Engineer: The site on this cystatin domain-containing protein from Pentapetalae is mostly strand surface, with aromatic rings set among acidic and basic side chains. How does a nanobody cover the oily patches while satisfying the charges?

The target: MESGDTGGVTVHSAILIKAKERYLTGGHEPGWKAVPTNDPEVQDAANHAVKSIQKRSNSLSPYELLEVLLAKAKVIEDYARFELLVKLRRGIKEEKFRVEVNKYIEGKFFLNQFEQDHS

The starting nanobody: QWQLVESGGGLVQAGGSLRLSCTASGFTVSKALMGWYRQTAGNEREWVAFINTYGGTIYADSVEGRFTISRDNAKNTVYLQMNSLKPEDTAVYYCAARRAFASDDDPDIYWGQGTPVTVSS

Computed backbone of the complex, before any changes:
Amino acid sequence: MESGDTGGVTVHSAILIKAKERYLTGGHEPGWKAVPTNDPEVQDAANHAVKSIQKRSNSLSPYELLEVLLAKAKVIEDYARFELLVKLRRGIKEEKFRVEVNKYIEGKFFLNQFEQDHS
Amino acid sequence: QWQLVESGGGLVQAGGSLRLSCTASGFTVSKALMGWYRQTAGNEREWVAFINTYGGTIYADSVEGRFTISRDNAKNTVYLQMNSLKPEDTAVYYCAARRAFASDDDPDIYWGQGTPVTVSS
């Protein structure tokens, strides 16, 4: 019952495989699902987001990932989408960001959008 | 109302090049996730390339190194430069735009009409 194959492409996401199996076996509609913040894919997505945010920053101090506060994931046909609330440090400041990151079935990550969370 | 209009498709010989254009109205392309998909007969649309609001790009493995997505903010237009074209690149190419942080219920992808590309051997 392994149906993560999309025309011979190797699937590199446990979240994507599990969600796709549910979809194929039950008429399951994909939706957002809470994911443990210590999940390795969540951590990888968060680290990718921090690296991408750093590339856009004029800061002399690099961003450092302090913590993933919340994580949810959604499966779209060919990729997993993560929405994370992350806490970063830059110099002496701590800042929170909402980030949206896709993980494609080839294993690539891509930061779609980020915004500072002031709550 | 978000609208996308593609142009630039056509017939080209293998090894040739084409540049597709996608002009947006109703929103600013630099504030959306913009991308290209393609579709062959009898198959689902597959993603080709994306450009995010901050200029980051990502490509499908099948086109990486041959295709380049870019953006001209003054013309509110996204391009797909396709080089070293192969017959397997033959497809209808669709421009796509997506809202980030969309709610749970609606598809947030907006599509153009599609522009056909045929690569002959």

Analyst: We can compare mutants with the current lead, initially this nanobody. Every structure and binding outcome here is predicted, and none is measured.

Engineer: Binder Y54 in CDR2 touches target R56 and F114. Binder F101 in CDR3 covers target E83, R98 to E100, and Q113 to E115. Which way do Y54W and F101S together push binding?

Analyst: Downward, in the prediction, and no reliable pose emerges. Serine probably cannot replace such broad ring packing, though either mutation could contribute.

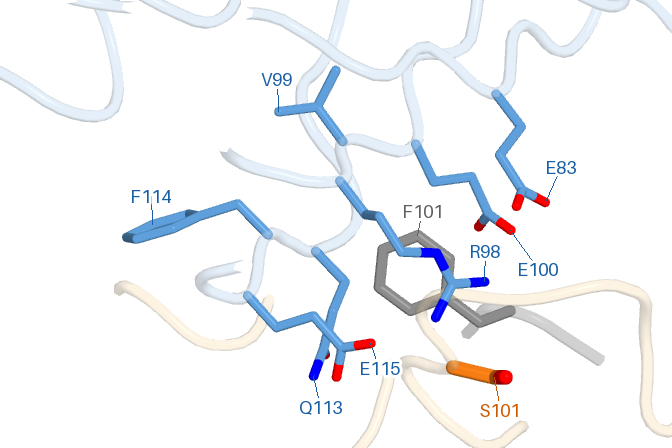
F101S overlaid on the earlier pose, with the old side chain gray, the new orange, and target residues, including E83, V99 and F114, blue. In every panel, a dashed line is a polar contact in that particular model; the text follows the consensus of the predictions, so the two can differ.

Engineer: Binder R98 in CDR3 forms a salt bridge with target E100 and lies against target R81, despite their like charges. Would R98P with Y54T lose grip?

Analyst: Yes, the predicted grip loosens, with no dependable pose. Proline removes the charge and constrains the backbone, a plausible cause that this pair cannot isolate.

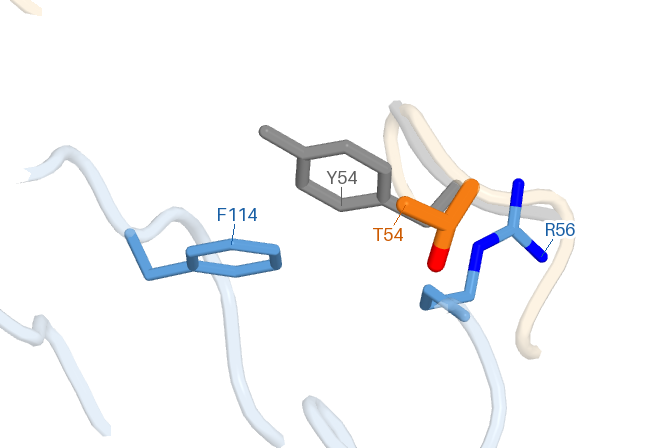
Y54T overlaid on the earlier pose, beside target R56 and F114.

Engineer: Binder I109 in CDR3 makes no consistent target contact. Does I109F improve on the current lead?

Analyst: Yes, predicted binding improves, and I109F is carried forward. The ring only grazes target Y79 and R81, so direct contacts hardly explain the gain.

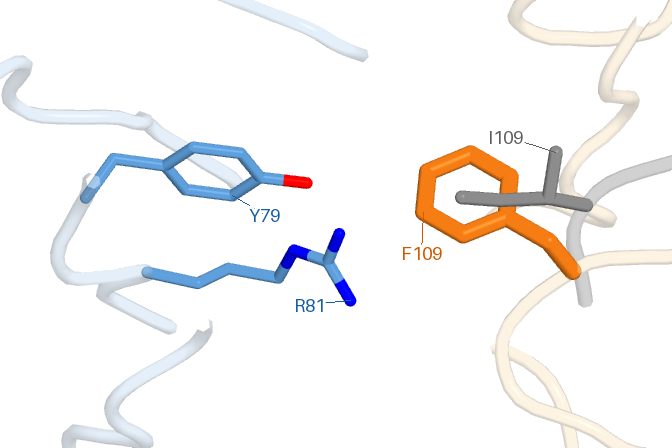
I109F with target Y79 and R81.

Engineer: Where does R98W alone send binding, replacing the arginine paired with target E100?

Analyst: Steeply downward, by prediction, with no trustworthy pose. A bulky, neutral indole cannot form that salt bridge and may fit poorly.

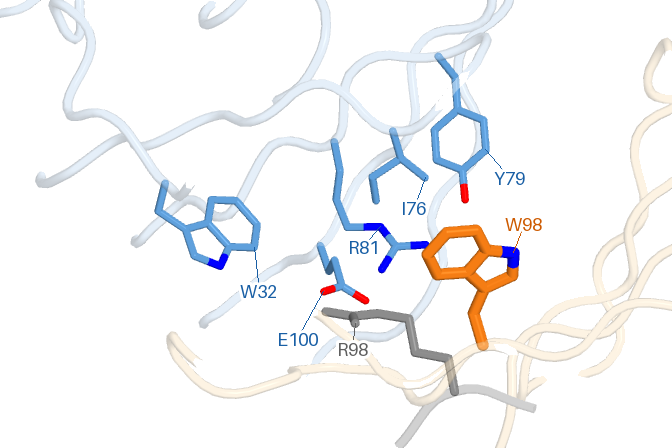
R98W with target W32, I76, Y79, R81 and E100.

Engineer: Binder Y54 also hydrogen-bonds to the backbone of target F114. Would Y54V loosen the grip?

Analyst: No, the modelled grip stays about the same, and the current lead keeps tyrosine. Valine still touches target R56 and F114, which may suffice, although that hydrogen bond goes, as do links from binder Y59 and D61 to target K108.

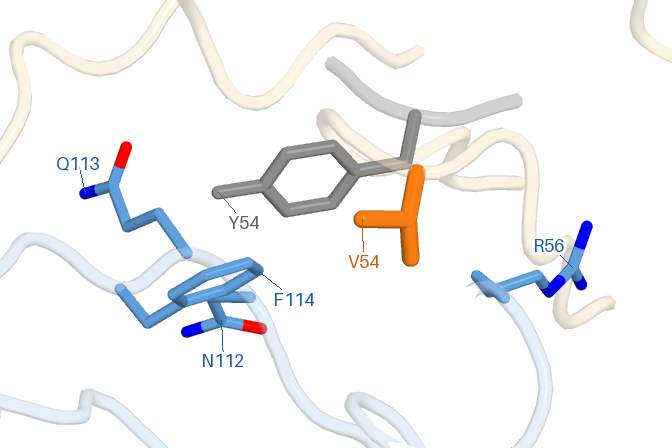
Y54V with target R56, N112, Q113 and F114.

Engineer: Binder T53 in CDR2 brushes target N112. Binder D104 in CDR3 touches target W32 in the starting design but has no stable partner in the current lead. Does T53A with D104P improve binding?

Analyst: Yes, predicted binding improves greatly, and both mutations join the current lead. Their own contacts scarcely change, but binder Y54 now meets target Q113, and binder A100 meets target E100. The loops may settle better with a smaller residue in one and a rigid proline in the other. Neither mutation can be credited alone.

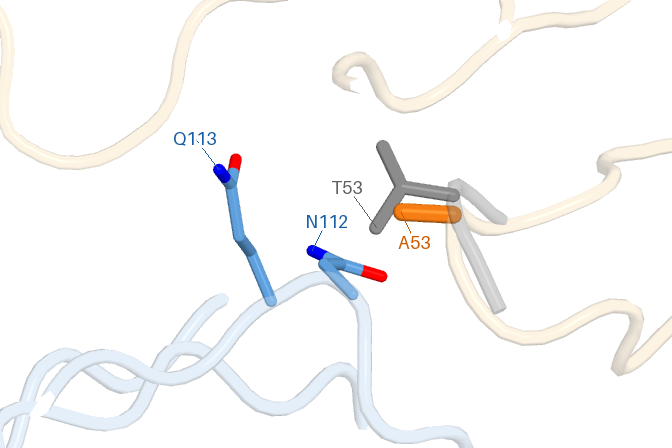
T53A with target N112 and Q113.

Engineer: In which direction does R98Q push binding, taking away the charge beside target R81 and E100?

Analyst: Far downward, as modelled. Glutamine hydrogen-bonds to both, but the salt bridge is gone, as is another between binder D108 and target R81. Binder A100 also leaves target E100. Neutral hydrogen bonds seem a poor substitute for charge pairing here.

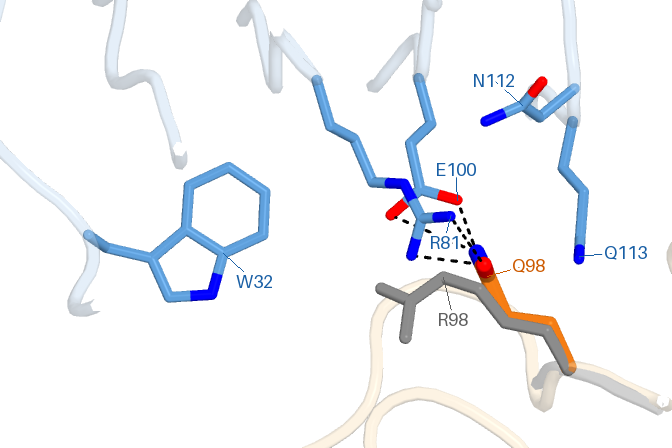
R98Q with target W32, R81, E100, N112 and Q113.

Engineer: Binder L33 in CDR1 rests on target N112. Binder N52 in CDR2 touches target F110 and N112 and hydrogen-bonds to the target's L111 backbone. Would L33F with N52G lose grip?

Analyst: Yes, the expected grip loosens greatly, and the pose is uncertain. Phenylalanine may crowd the strand, while glycine gives up the side-chain hydrogen bond, but their effects cannot be separated.

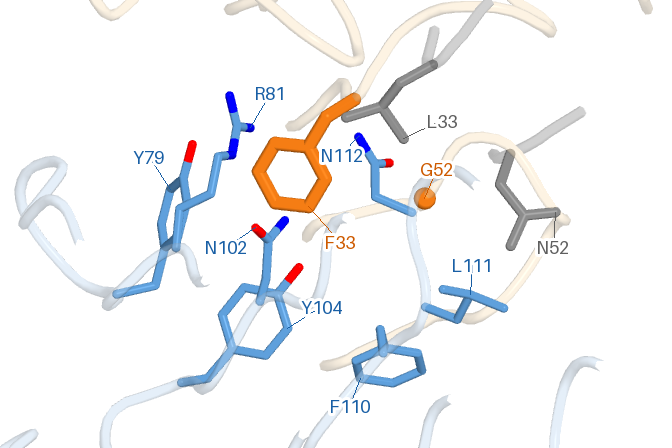
L33F and N52G with target residues including F110, L111 and N112.

Engineer: Does N52D with R98H improve binding, changing the partners of target L111 and E100?

Analyst: No, computed binding declines sharply, without a reliable pose. Aspartate lacks asparagine's hydrogen-bond donor, and histidine is shorter than arginine and mostly neutral, so either could be responsible.

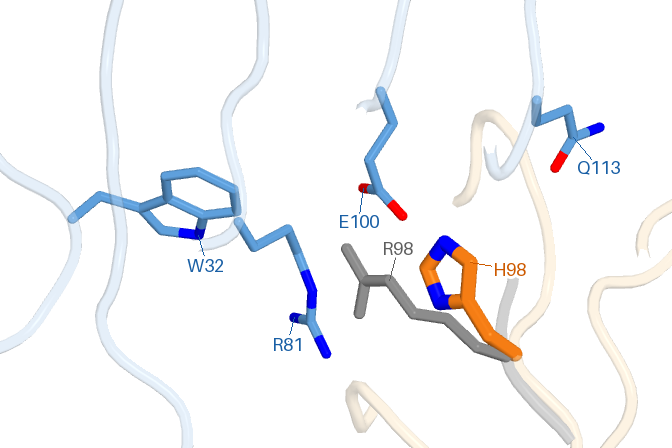
R98H overlaid on the earlier pose, beside target W32, R81, E100 and Q113.

Engineer: Binder A100 in CDR3 sits against target E100 and Q113, its backbone hydrogen-bonding to the latter. Which way does A100P move binding?

Analyst: Predicted binding stays roughly put, and alanine remains. Proline keeps only the packing against target Q113, so its rigidity may offset the lost contacts.

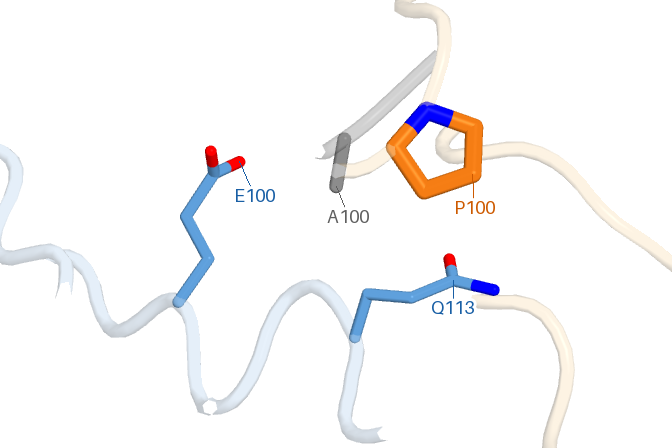
A100P with target E100 and Q113.

Engineer: Binder I58 in CDR2 lies against target Y104 and F110. Would I58K weaken the grip?

Analyst: Yes, the modelled grip weakens. Lysine touches both rings and gains a salt bridge to target E106, but binder E64 loses its own to target K108. That exchange probably gains little, and isoleucine may suit the aromatic surface better.

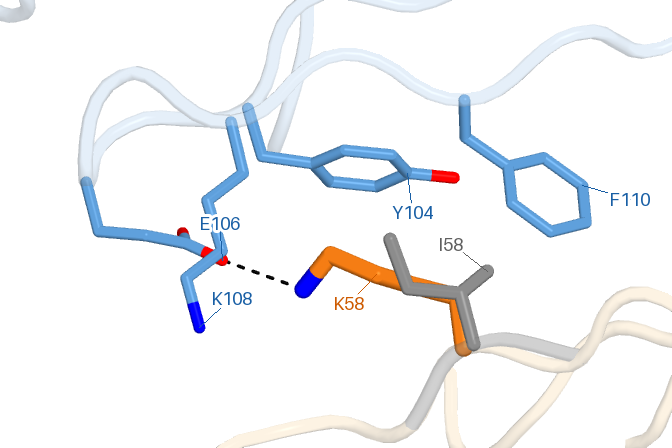
I58K with target Y104, E106, K108 and F110.

Engineer: Does A100R, lengthening the residue beside target E100 and Q113, improve on the current lead?

Analyst: No, predicted binding declines. Arginine touches target Q113, hydrogen-bonds to the target's F114 backbone and pairs with target E115. However, binder F101 loses contact with target E100, suggesting that the extra bulk disturbs its neighbour.

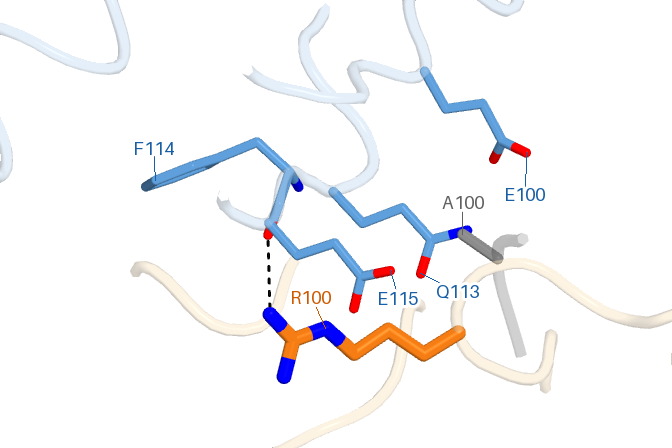
A100R with target E100, Q113, F114 and E115.

Engineer: Where does R98Y push binding, replacing the arginine against target R81 and E100?

Analyst: A long way down, in the prediction. Tyrosine packs against and hydrogen-bonds to both, so the missing positive charge again looks like the cause.

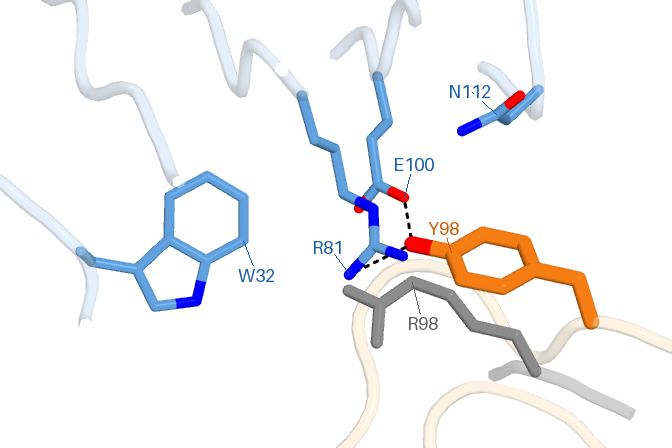
R98Y with target W32, R81, E100 and N112.

Engineer: Would A100H lose grip, with a ring where alanine meets target E100 and Q113?

Analyst: Yes, the computed grip loosens. Histidine hydrogen-bonds to target Q113 and E115, and binder F101 gains a backbone bond to target Q113. Yet that phenylalanine again loses target E100, and its packing may matter more than the added bonds.

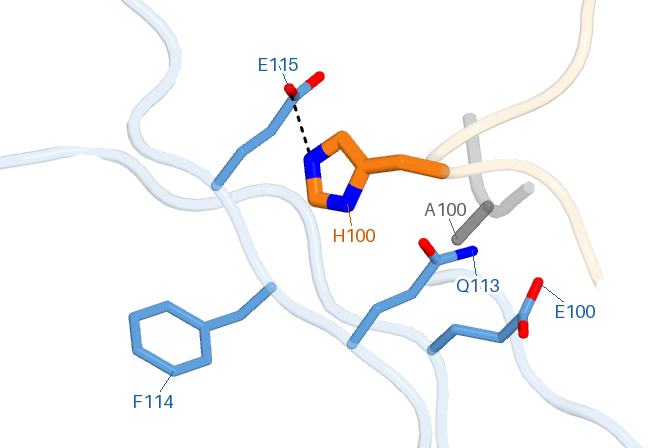
A100H with target E100, Q113, F114 and E115.

Engineer: Binder T57 in CDR2 just skims target F110, while binder R98 pairs with target E100. Is binding better with T57I and R98D?

Analyst: No, it is predicted to be far worse, with no convincing pose. Aspartate probably repels target E100, although the share due to T57I is unknown.

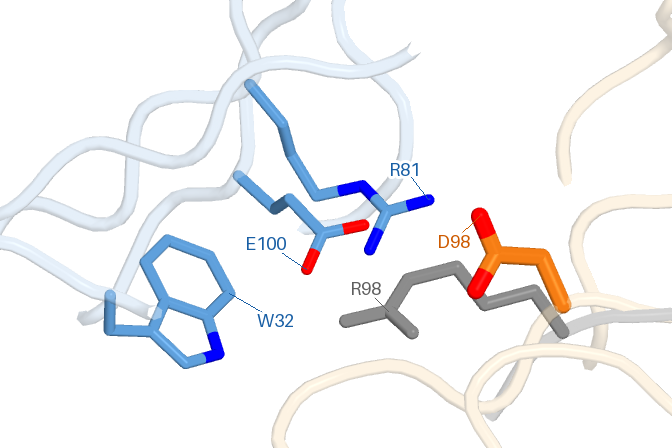
R98D overlaid on the earlier pose, beside target W32, R81 and E100.

Engineer: Binder Y54 now touches target R56, L111, Q113 and F114, and binder A100 still meets target E100 and Q113. Which way does Y54E with A100H push binding?

Analyst: Sharply downward, as modelled, and the pose shifts. Glutamate forms a salt bridge with target R56 but loses tyrosine's other partners, histidine hardly reaches target Q113, and binder R98 picks up target E83. Since A100H alone costs less, the lost packing at binder position 54 probably adds to the damage.

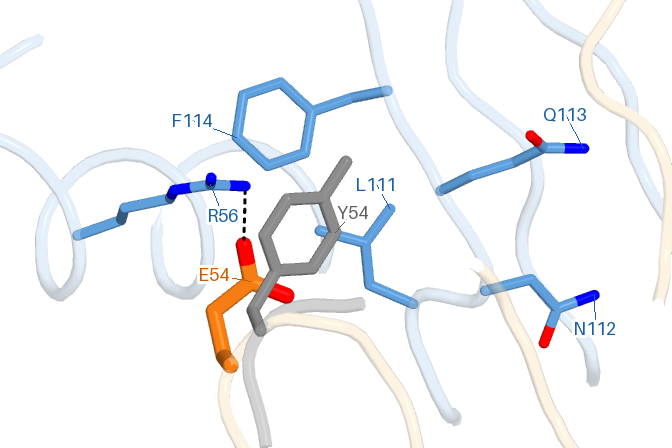
Y54E with target R56, L111, N112, Q113 and F114.

Engineer: Which design ranks highest overall?

Analyst: The mutant carrying T53A, D104P and I109F, which has a confidently modelled interface and is predicted to bind far better than the start.

Its sequence: QWQLVESGGGLVQAGGSLRLSCTASGFTVSKALMGWYRQTAGNEREWVAFINAYGGTIYADSVEGRFTISRDNAKNTVYLQMNSLKPEDTAVYYCAARRAFASPDDPDFYWGQGTPVTVSS

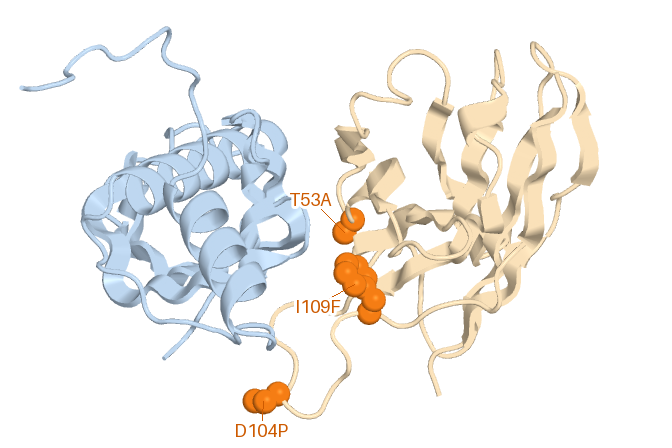
The final complex, with the target pale blue, the binder pale orange, and side chains that differ from the start as orange spheres.

Engineer: What does this target want from a binder?

Analyst: Most clearly, the predictions favor arginine at binder position 98, paired with target E100. Around it, they favor nonpolar cover for the strands, with binder F101 spread broadly and binder I58 against target Y104 and F110. Binder L33 and N52 meet the strand around target L111, though they, like F101, change only in double mutants. Binder D61, E64 and D108 supply acids for the target's basic residues.

On the binder, the predictions also favor tyrosine or valine at 54, compact alanine or proline at 100, phenylalanine at 109, and A53 together with P104. They argue against replacing the arginine at 98, putting lysine at 58, or adding bulk at 100, even when the substitute makes new hydrogen bonds or salt bridges.